# Side-chain changes in a minibinder for RNA polymerase sigma-70 factor

The target is RNA polymerase sigma-70 factor, possibly a single domain of it.

Target sequence: MKINLSDEELLLRLQQGDIQAYNEIFNRYWKKLYGIAYNRLRTKEASEDVVQDILVSLWTRREELKVVNLSYYLGTSIRYAVFRQLNKLHEKIQVDTKILQADTSLSEPEEFQLMDYHILKQYLNKEVNKLPEKCQIVFKYSRDQHLSNKKIAEIMNLSEKTVEAHITKALKHLKVALKGFFLLILPFLYS

Starting binder: MSEEEKKEKEIINEKIDEVKYLIEEGGPENLEEAAKIISDLLRRLSVYPFPEERDEFIDAILKLP

Structure prediction before any mutation:
């Protein structure tokens, strides 16, 4: 390839549909992105698939993307895609079909940000399901319906102190789960 | 260090302080809000350019209650 353009110039041309600019971006970044993916996935096929999906998405969404820094965009995209691949594999052991309903548009930065919270929210909901049954019910009344402890106590025929204990137990569990999620993501911050 | 990088450091520190406040106040709604902020922190840290400062932020987050 004989083009010696900056990433910024390549992005401008890409947005205009210049296939040669796309090919230069592909050639410039393929090996780096593959190395990042392989360091964590350790599987040639999965790593190639993730990198290909990101680069194909860059082309197909070239007019929509508001990319300021190409290297940051691609780096963020590959780390997120790797995280999803590993998180999906981890949840497969526990037999969970809810991920099949998730939005798969992973290459957009704005969707990437929204999916990070959606993934964490799904993770925390699964951790709620590990709580004892009454604890789950009390917590869901408080979180989802915004009921006071007094009202929950009336509905469930429990004392307010018992309701408080259930909420405290649930919050303690979920705080640990939240910290665990952060620890799960830490390896992906180090590439 | 650019002005954008100084602002990003301030934003990250403010978000860490906000998470601390929400966790200490407690309750299901505050926990949900803390989770949203933690998701945003993870995104910002994944692209943070200075490894030593990133590690300091990670340590601060891990020390939260």
């Amino acid at each position: 390839m004989k083009i010696n353009l900056s990433d910024e110039e390549l992005l401008l041309r890409l947005q205009q549909g210049d296939i040669q600019a796309y090919n230069e971006i592909f050639n410039r970044y393929w090996k780096k992105l593959y190395g990042i993916a392989y360091n964590r996935l350790r599987t040639k096929e999965a790593s190639e698939d993730v990198v290909q999906d990101i680069l194909v998405s860059l082309w197909t969404r070239r007019e929509e993307l508001k990319v300021v820094n190409l290297s940051y965009y691609l780096g963020t995209s590959i780390r997120y895609a790797v995280f999803r691949q590993l998180n999906k594999l981890h949840e497969k052991i526990q037999v969970d079909t809810k991920i099949l309903q998730a939005d798969t548009s992973l290459s957009e930065p704005e969707e990437f940000q929204l999916m990070d919270y959606h993934i964490l929210k799904q993770y925390l909901n699964k951790e709620v399901n590990k709580l004892p049954e009454k604890c789950q019910i009390v917590f869901k009344y408080s979180r989802d319906q915004h009921l006071s402890n007094k009202k929950i106590a009336e509905i469930m025929n429990l004392s307010e102190k018992t309701v408080e204990a259930h909420i405290t137990k649930a919050l303690k569990h979920l705080k640990v789960a939240l910290k665990g999620f952060f620890l799960l993501i830490l390896p992906f911050l180090y590439s | 260090m650019s002005e954008e990088e100084k602002k990003e450091k301030e934003i990250i520190n403010e978000k860490i302080d906000e998470v601390k406040y929400l966790i200490e106040e407690g309750g299901p709604e505050n926990l949900e809000e803390a989770a949203k902020i933690i998701s945003d922190l993870l995104r910002r840290l994944s692209v943070y350019p200075f490894p030593e400062e990133r590690d300091e932020f990670i340590d601060a987050i891990l020390k939260l209650p």

All structures and binding outcomes here come from computation, and none has been measured.

## Trial 1: L64F

Predicted binding after L64F is greatly reduced relative to the starting design, which remains the incumbent. Binder Leu64, in helix 3, hydrogen-bonds to target Lys179 through its backbone, and the variant cannot be placed reliably on the target. Phenylalanine offers the same backbone, so that contact does not explain the loss.

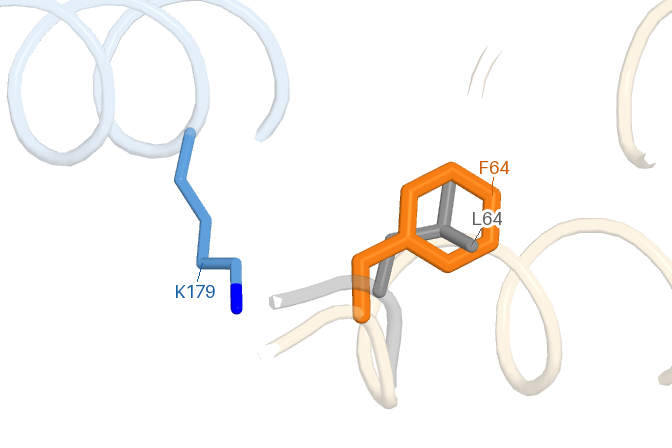
L64F beside target Lys179, with the old side chain in gray, the new one in orange and the target in blue. The close-ups each come from a single predicted structure, whose polar contacts are dashed; the discussion ignores those that don't recur across predictions.

## Trial 2: E32R

Computationally, the binder carrying E32R binds far less favorably than the incumbent. Binder Glu32, in helix 2, only grazes target Tyr117, Lys121 and Arg143, yet with arginine no dependable complex emerges. Reversing the charge near two positive target side chains may turn mild attraction into repulsion.

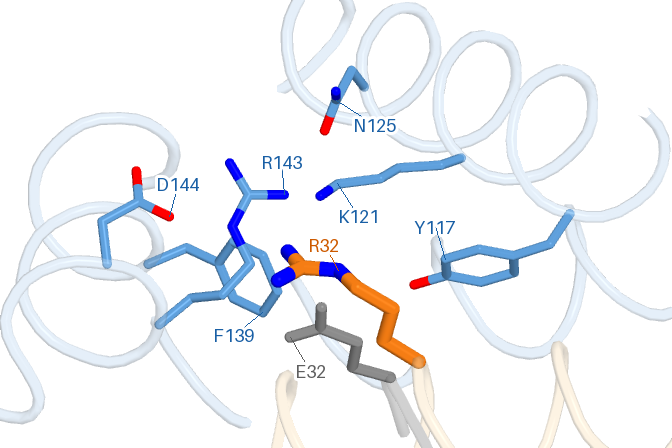
E32R with target residues including Tyr117, Lys121 and Arg143.

## Trial 3: P28E + E29G

For this variant, the modelled interface binds far worse. In helix 2 of the incumbent, Pro28 rests against target Phe139 and Arg143, while binder Glu29 hydrogen-bonds to target His146. The variant's position on the target is uncertain. A charge beside the aromatic ring could be costly, as could a glycine that removes a polar side chain and loosens the helix.

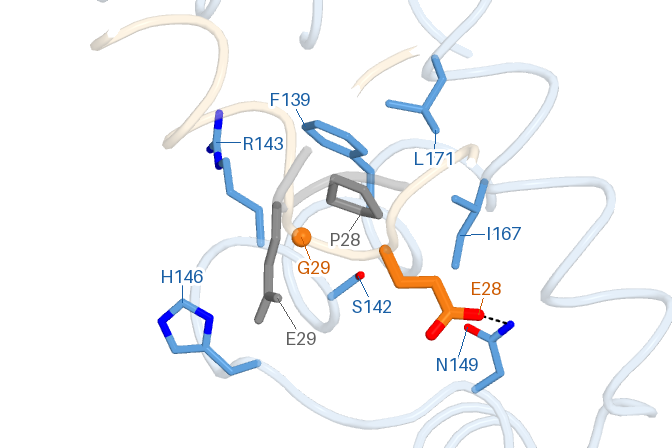
P28E + E29G with target Phe139, Arg143, His146 and their neighbors.

## Trial 4: A35Y + L45V

Binding after A35Y + L45V is predicted to fall sharply. On binder helix 2, Ala35 meets target Leu120 and Leu45 meets target Leu189, but the variant yields no trustworthy arrangement. Tyrosine may overfill a space suited to a methyl group, or the shorter valine may fail to reach its partner.

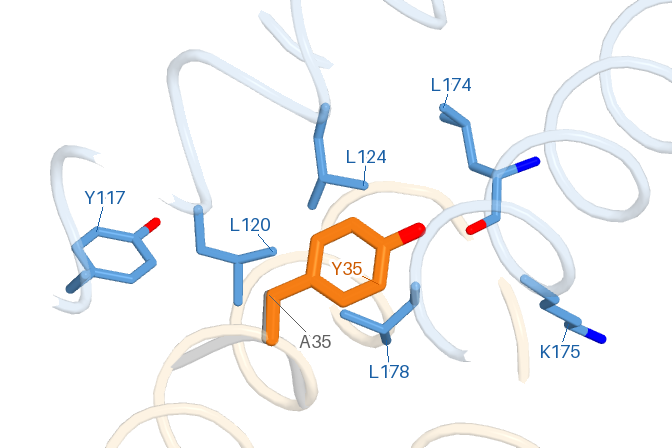
A35Y among target residues including Tyr117, Leu120 and Leu124.

## Trial 5: L42Q + D55G

In the calculation, this binder compares very unfavorably with the incumbent. Binder Leu42, in helix 2, sits against target Phe181, Phe182 and Ile185, and binder Asp55, in helix 3, hydrogen-bonds to target Tyr190. No clear binding mode remains. A polar amide probably suits that oily patch poorly, although glycine could also weaken helix 3.

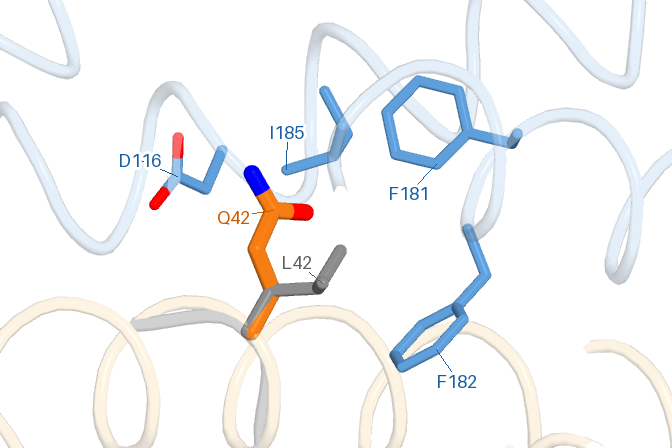
L42Q with target Asp116, Phe181, Phe182 and Ile185.

## Trial 6: E32A + I58V

The E32A + I58V interface is expected to bind far worse. Binder Ile58, in helix 3, contacts target Phe182, Leu186, Leu189 and Tyr190, whereas binder Glu32 is peripheral. The variant's contacts cannot be assigned with confidence. Valine may underfill the hydrophobic cluster, but both variants at binder position 32 also remove a negative charge near target Lys121 and Arg143, so either change could be responsible.

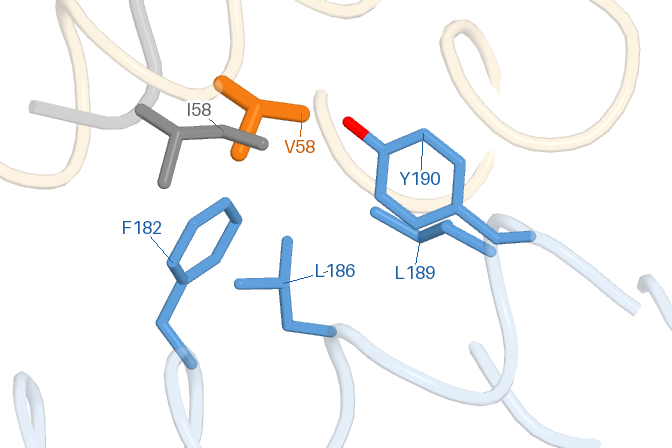
I58V with target Phe182, Leu186, Leu189 and Tyr190.

## Trial 7: I23L

Predicted binding after I23L is greatly improved, and this variant becomes the incumbent. Binder Ile23, in helix 1, lies against target Lys175. Leucine keeps that contact and adds a hydrogen bond from its backbone to the same lysine. Elsewhere, the backbone of binder Ser46 gains a hydrogen bond to target Arg40. Moving the side-chain branch away from the backbone generally suits a helix, and may let the whole binder settle differently.

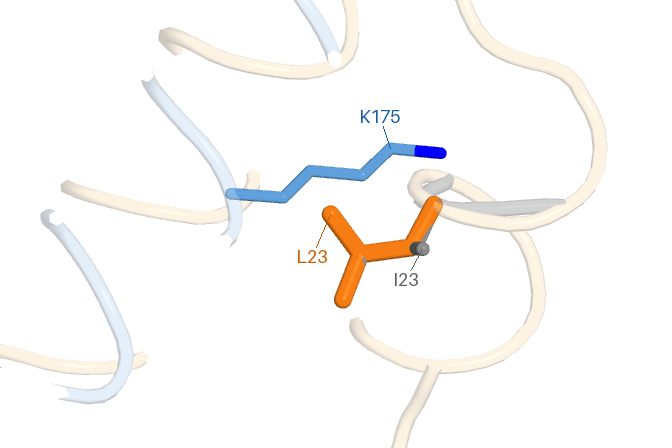
I23L beside target Lys175.

## Trial 8: P28E + R43Q

Computationally, the binder carrying P28E + R43Q binds much less favorably than the incumbent. Binder Arg43, in helix 2, forms a salt bridge with target Asp116, hydrogen-bonds to target His90 and leans on target Phe112 and Met115. The variant finds no convincing placement. Neutral glutamine cannot keep the salt bridge, but P28E also appears in trial 3, so an acid beside target Phe139 is another plausible cause.

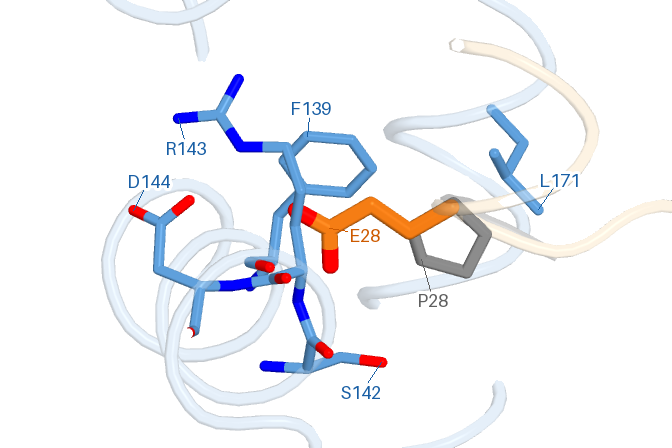
P28E with target residues including Phe139, Arg143 and Asp144.

## Trial 9: R43K + D55E

For this variant, the predicted interface binds worse. Binder Lys43 touches only target Met115, giving up arginine's salt bridge and hydrogen bond. Binder Glu55 preserves the hydrogen bond to target Tyr190. Meanwhile, binder Ser39 gains a hydrogen bond to the backbone of target Tyr117, and binder Ile58 loses target Leu189. Both charges are conserved, which suggests that arginine's reach and shape matter, though D55E may contribute.

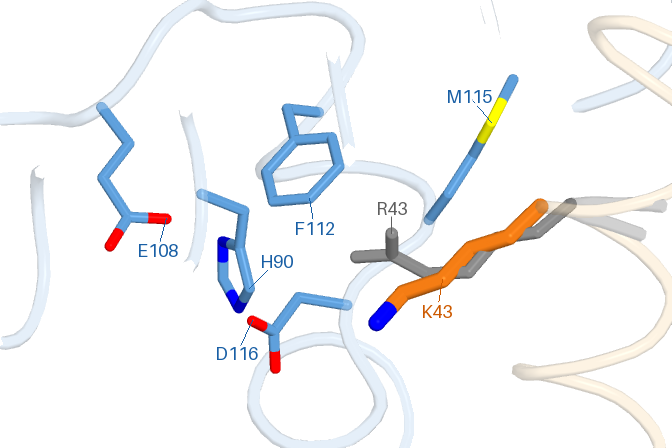
R43K with target residues including His90, Met115 and Asp116.

## Trial 10: E8K + S39R

Computed binding after E8K + S39R drops steeply. Binder Glu8, in helix 1, contacts target Phe83, and binder Ser39, in helix 2, contacts target Tyr117. The new complex is too uncertain to interpret. Arginine may be too bulky for serine's place, and the added positive charge from both changes could also interfere.

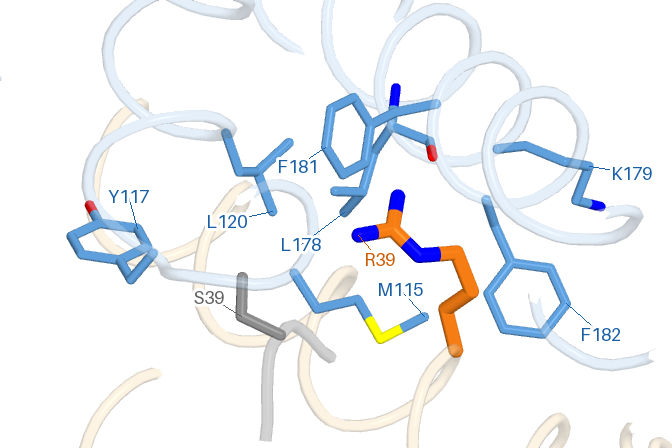
S39R with target Tyr117, Leu120, Phe181 and nearby residues.

## Trial 11: K36M + I61L

As modelled, this binder compares very poorly with the incumbent. Binder Met36, in helix 2, still meets target Tyr117, and binder Leu61, in helix 3, still meets target Phe182. The differences lie elsewhere: binder Leu45 loses target Leu189, and the backbones of binder Ser46 and Leu62 lose their hydrogen bonds to target Arg40 and Lys179, respectively. Binder Leu62 does gain target Leu186. The substitutions seem to shift the overall fit while keeping their own partners.

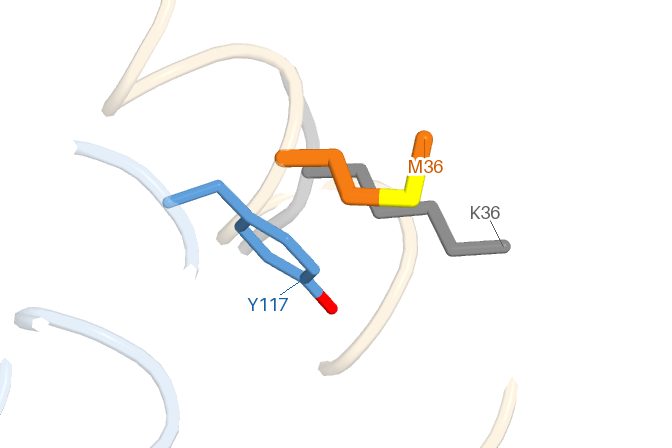
K36M beside target Tyr117.

## Trial 12: P28V + L42I

The P28V + L42I interface is predicted to bind better, and both changes join I23L in the incumbent. Binder Val28 keeps proline's contacts with target Phe139 and Arg143 and adds target Ser142 and Ile167. Binder Ile42 retains target Phe181, Phe182 and Ile185 but leaves target Met115.

Elsewhere, binder Glu5 reaches target Tyr80, binder Leu31 reaches target Leu178, and binder Ser46 gains a hydrogen bond to target Arg40, while binder Asp55 parts from target Tyr190. Valine's broader nonpolar packing is a plausible benefit, but neither change is tested alone.

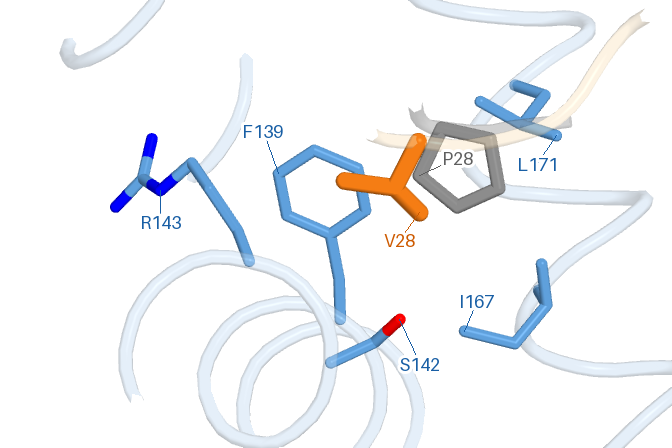
P28V with target Phe139, Ser142, Arg143, Ile167 and Leu171.

## Trial 13: R43T + L62N

Predicted binding after R43T + L62N is reduced. In this incumbent, Arg43 merely brushes target Leu86 and Asp116, whereas threonine hydrogen-bonds to that aspartate and contacts target Gln113. In binder helix 3, Asn62 keeps leucine's backbone hydrogen bond to target Lys179 and its contact with target Leu183, but loses target Phe182.

Packing also shifts around binder Leu31, Ala35 and Ile38, and binder Ser46 and Val47 lose interactions with target Arg40. These losses, with a polar group replacing leucine on a hydrophobic surface, may outweigh the new hydrogen bond.

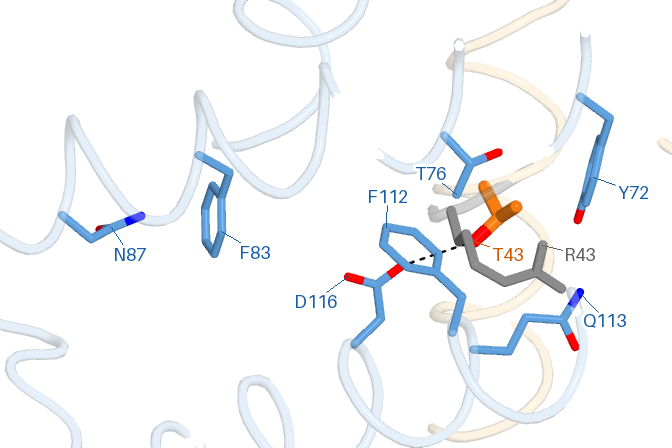
R43T with target residues including Phe112, Gln113 and Asp116.

## Trial 14: L31G + S39L

Computationally, the binder carrying L31G + S39L fares far worse than the incumbent. Binder Leu31, in helix 2, nestles among target Leu171, Leu174 and Leu178, and binder Ser39 adjoins target Tyr117. The variant has no well-defined docking. Glycine removes a likely hydrophobic anchor, while leucine at binder position 39 may cause crowding, as suspected for arginine.

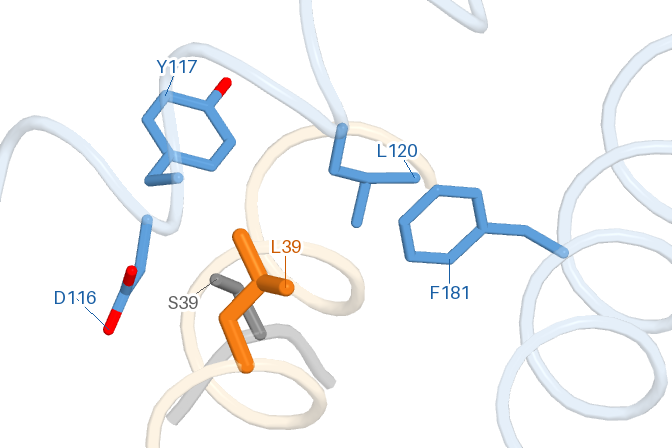
S39L with target Asp116, Tyr117, Leu120 and Phe181.

## Trial 15: L31F + P65L

For this variant, the modelled interface binds better, and both changes are carried forward. Binder Phe31 keeps leucine's partners and extends to target Leu124 and Lys175. In the binder's terminal loop, Pro65 has no consistent contact, but Leu65 lies against target Leu178, Lys179 and Phe182. Binder Leu23 loses its interactions with target Lys175, and binder Leu62 loses its backbone hydrogen bond to target Lys179. Extra nonpolar burial at one or both changed sites apparently more than compensates.

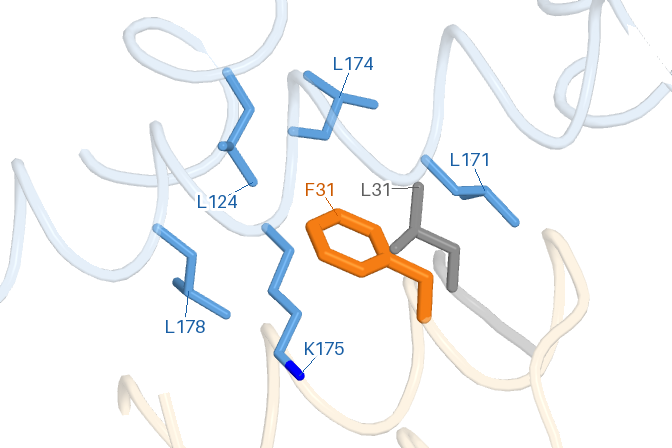
L31F with target Leu124, Leu171, Leu174, Lys175 and Leu178.

## Trial 16: F31V + L65Y

Binding after F31V + L65Y is predicted to be much weaker, so the incumbent stands. Of phenylalanine's partners, binder Val31 retains only target Leu171. Binder Tyr65 keeps target Leu178 and Lys179 but loses target Phe182. Binder Glu32 gains a salt bridge with target Arg143, and binder Ala35 gains contact with target Leu120. Valine probably leaves the leucine-rich site underfilled, though tyrosine may share the cost.

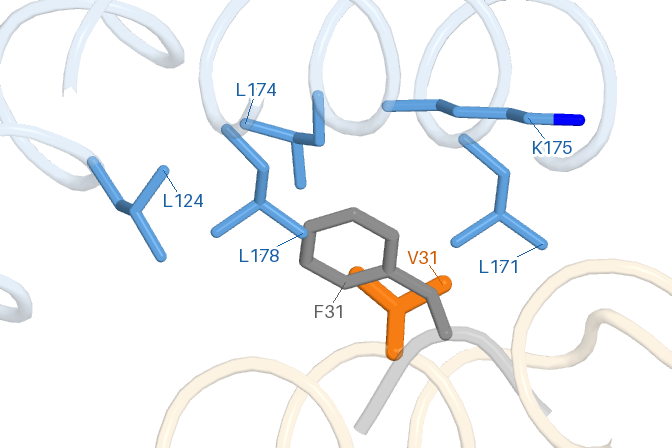
F31V with target Leu124, Leu171, Leu174, Lys175 and Leu178.

## The resulting design

The overall best is the trial 15 design, carrying I23L + P28V + L31F + L42I + P65L. It is predicted to bind far better than the start, with a confidently modelled interface.

Final binder: MSEEEKKEKEIINEKIDEVKYLLEEGGVENFEEAAKIISDLIRRLSVYPFPEERDEFIDAILKLL

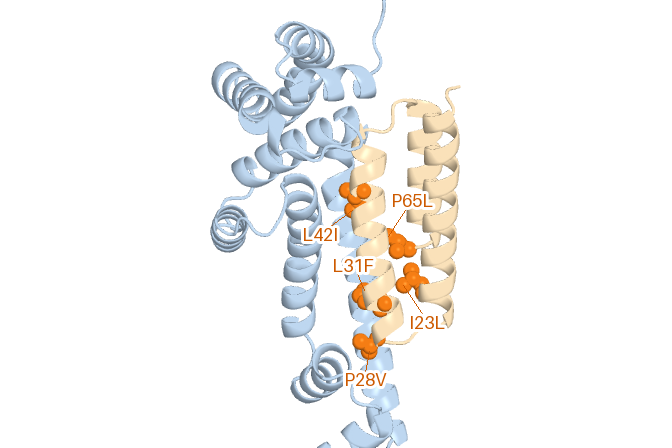
The whole final complex, with the target in pale blue, the binder in pale orange and side chains that differ from the start as orange spheres.

## What this target wants from a binder

The predictions favor a closely fitted hydrophobic face on binder helices 2 and 3, although paired changes leave most individual preferences inferred. On helix 2, that means valine at 28 against target Phe139 and Ile167, a large nonpolar residue such as phenylalanine at 31 among the target's leucines, and a branched aliphatic residue at 42 against target Phe181, Phe182 and Ile185. Binder Ile38, Leu45, Ile58, Ile61, Leu62 and Leu65 extend this face along the target from Leu178 to Tyr190. Leucine at binder position 23 is the only gain shown in isolation, even though its direct contact later disappears.

Among polar binder positions, the models favor a small serine at 39 beside target Tyr117, glutamate at 32 near target Arg143, and arginine at 43 near target Asp116, although that salt bridge comes and goes. They disfavor charge reversal at binder position 32 and phenylalanine at 64, as well as variants that put an acid at 28, shrink 31 or 58, enlarge 35 or 39, or make 42 or 62 polar. Even changes that keep their local contacts can lower predicted binding, so each needs judging across the whole interface.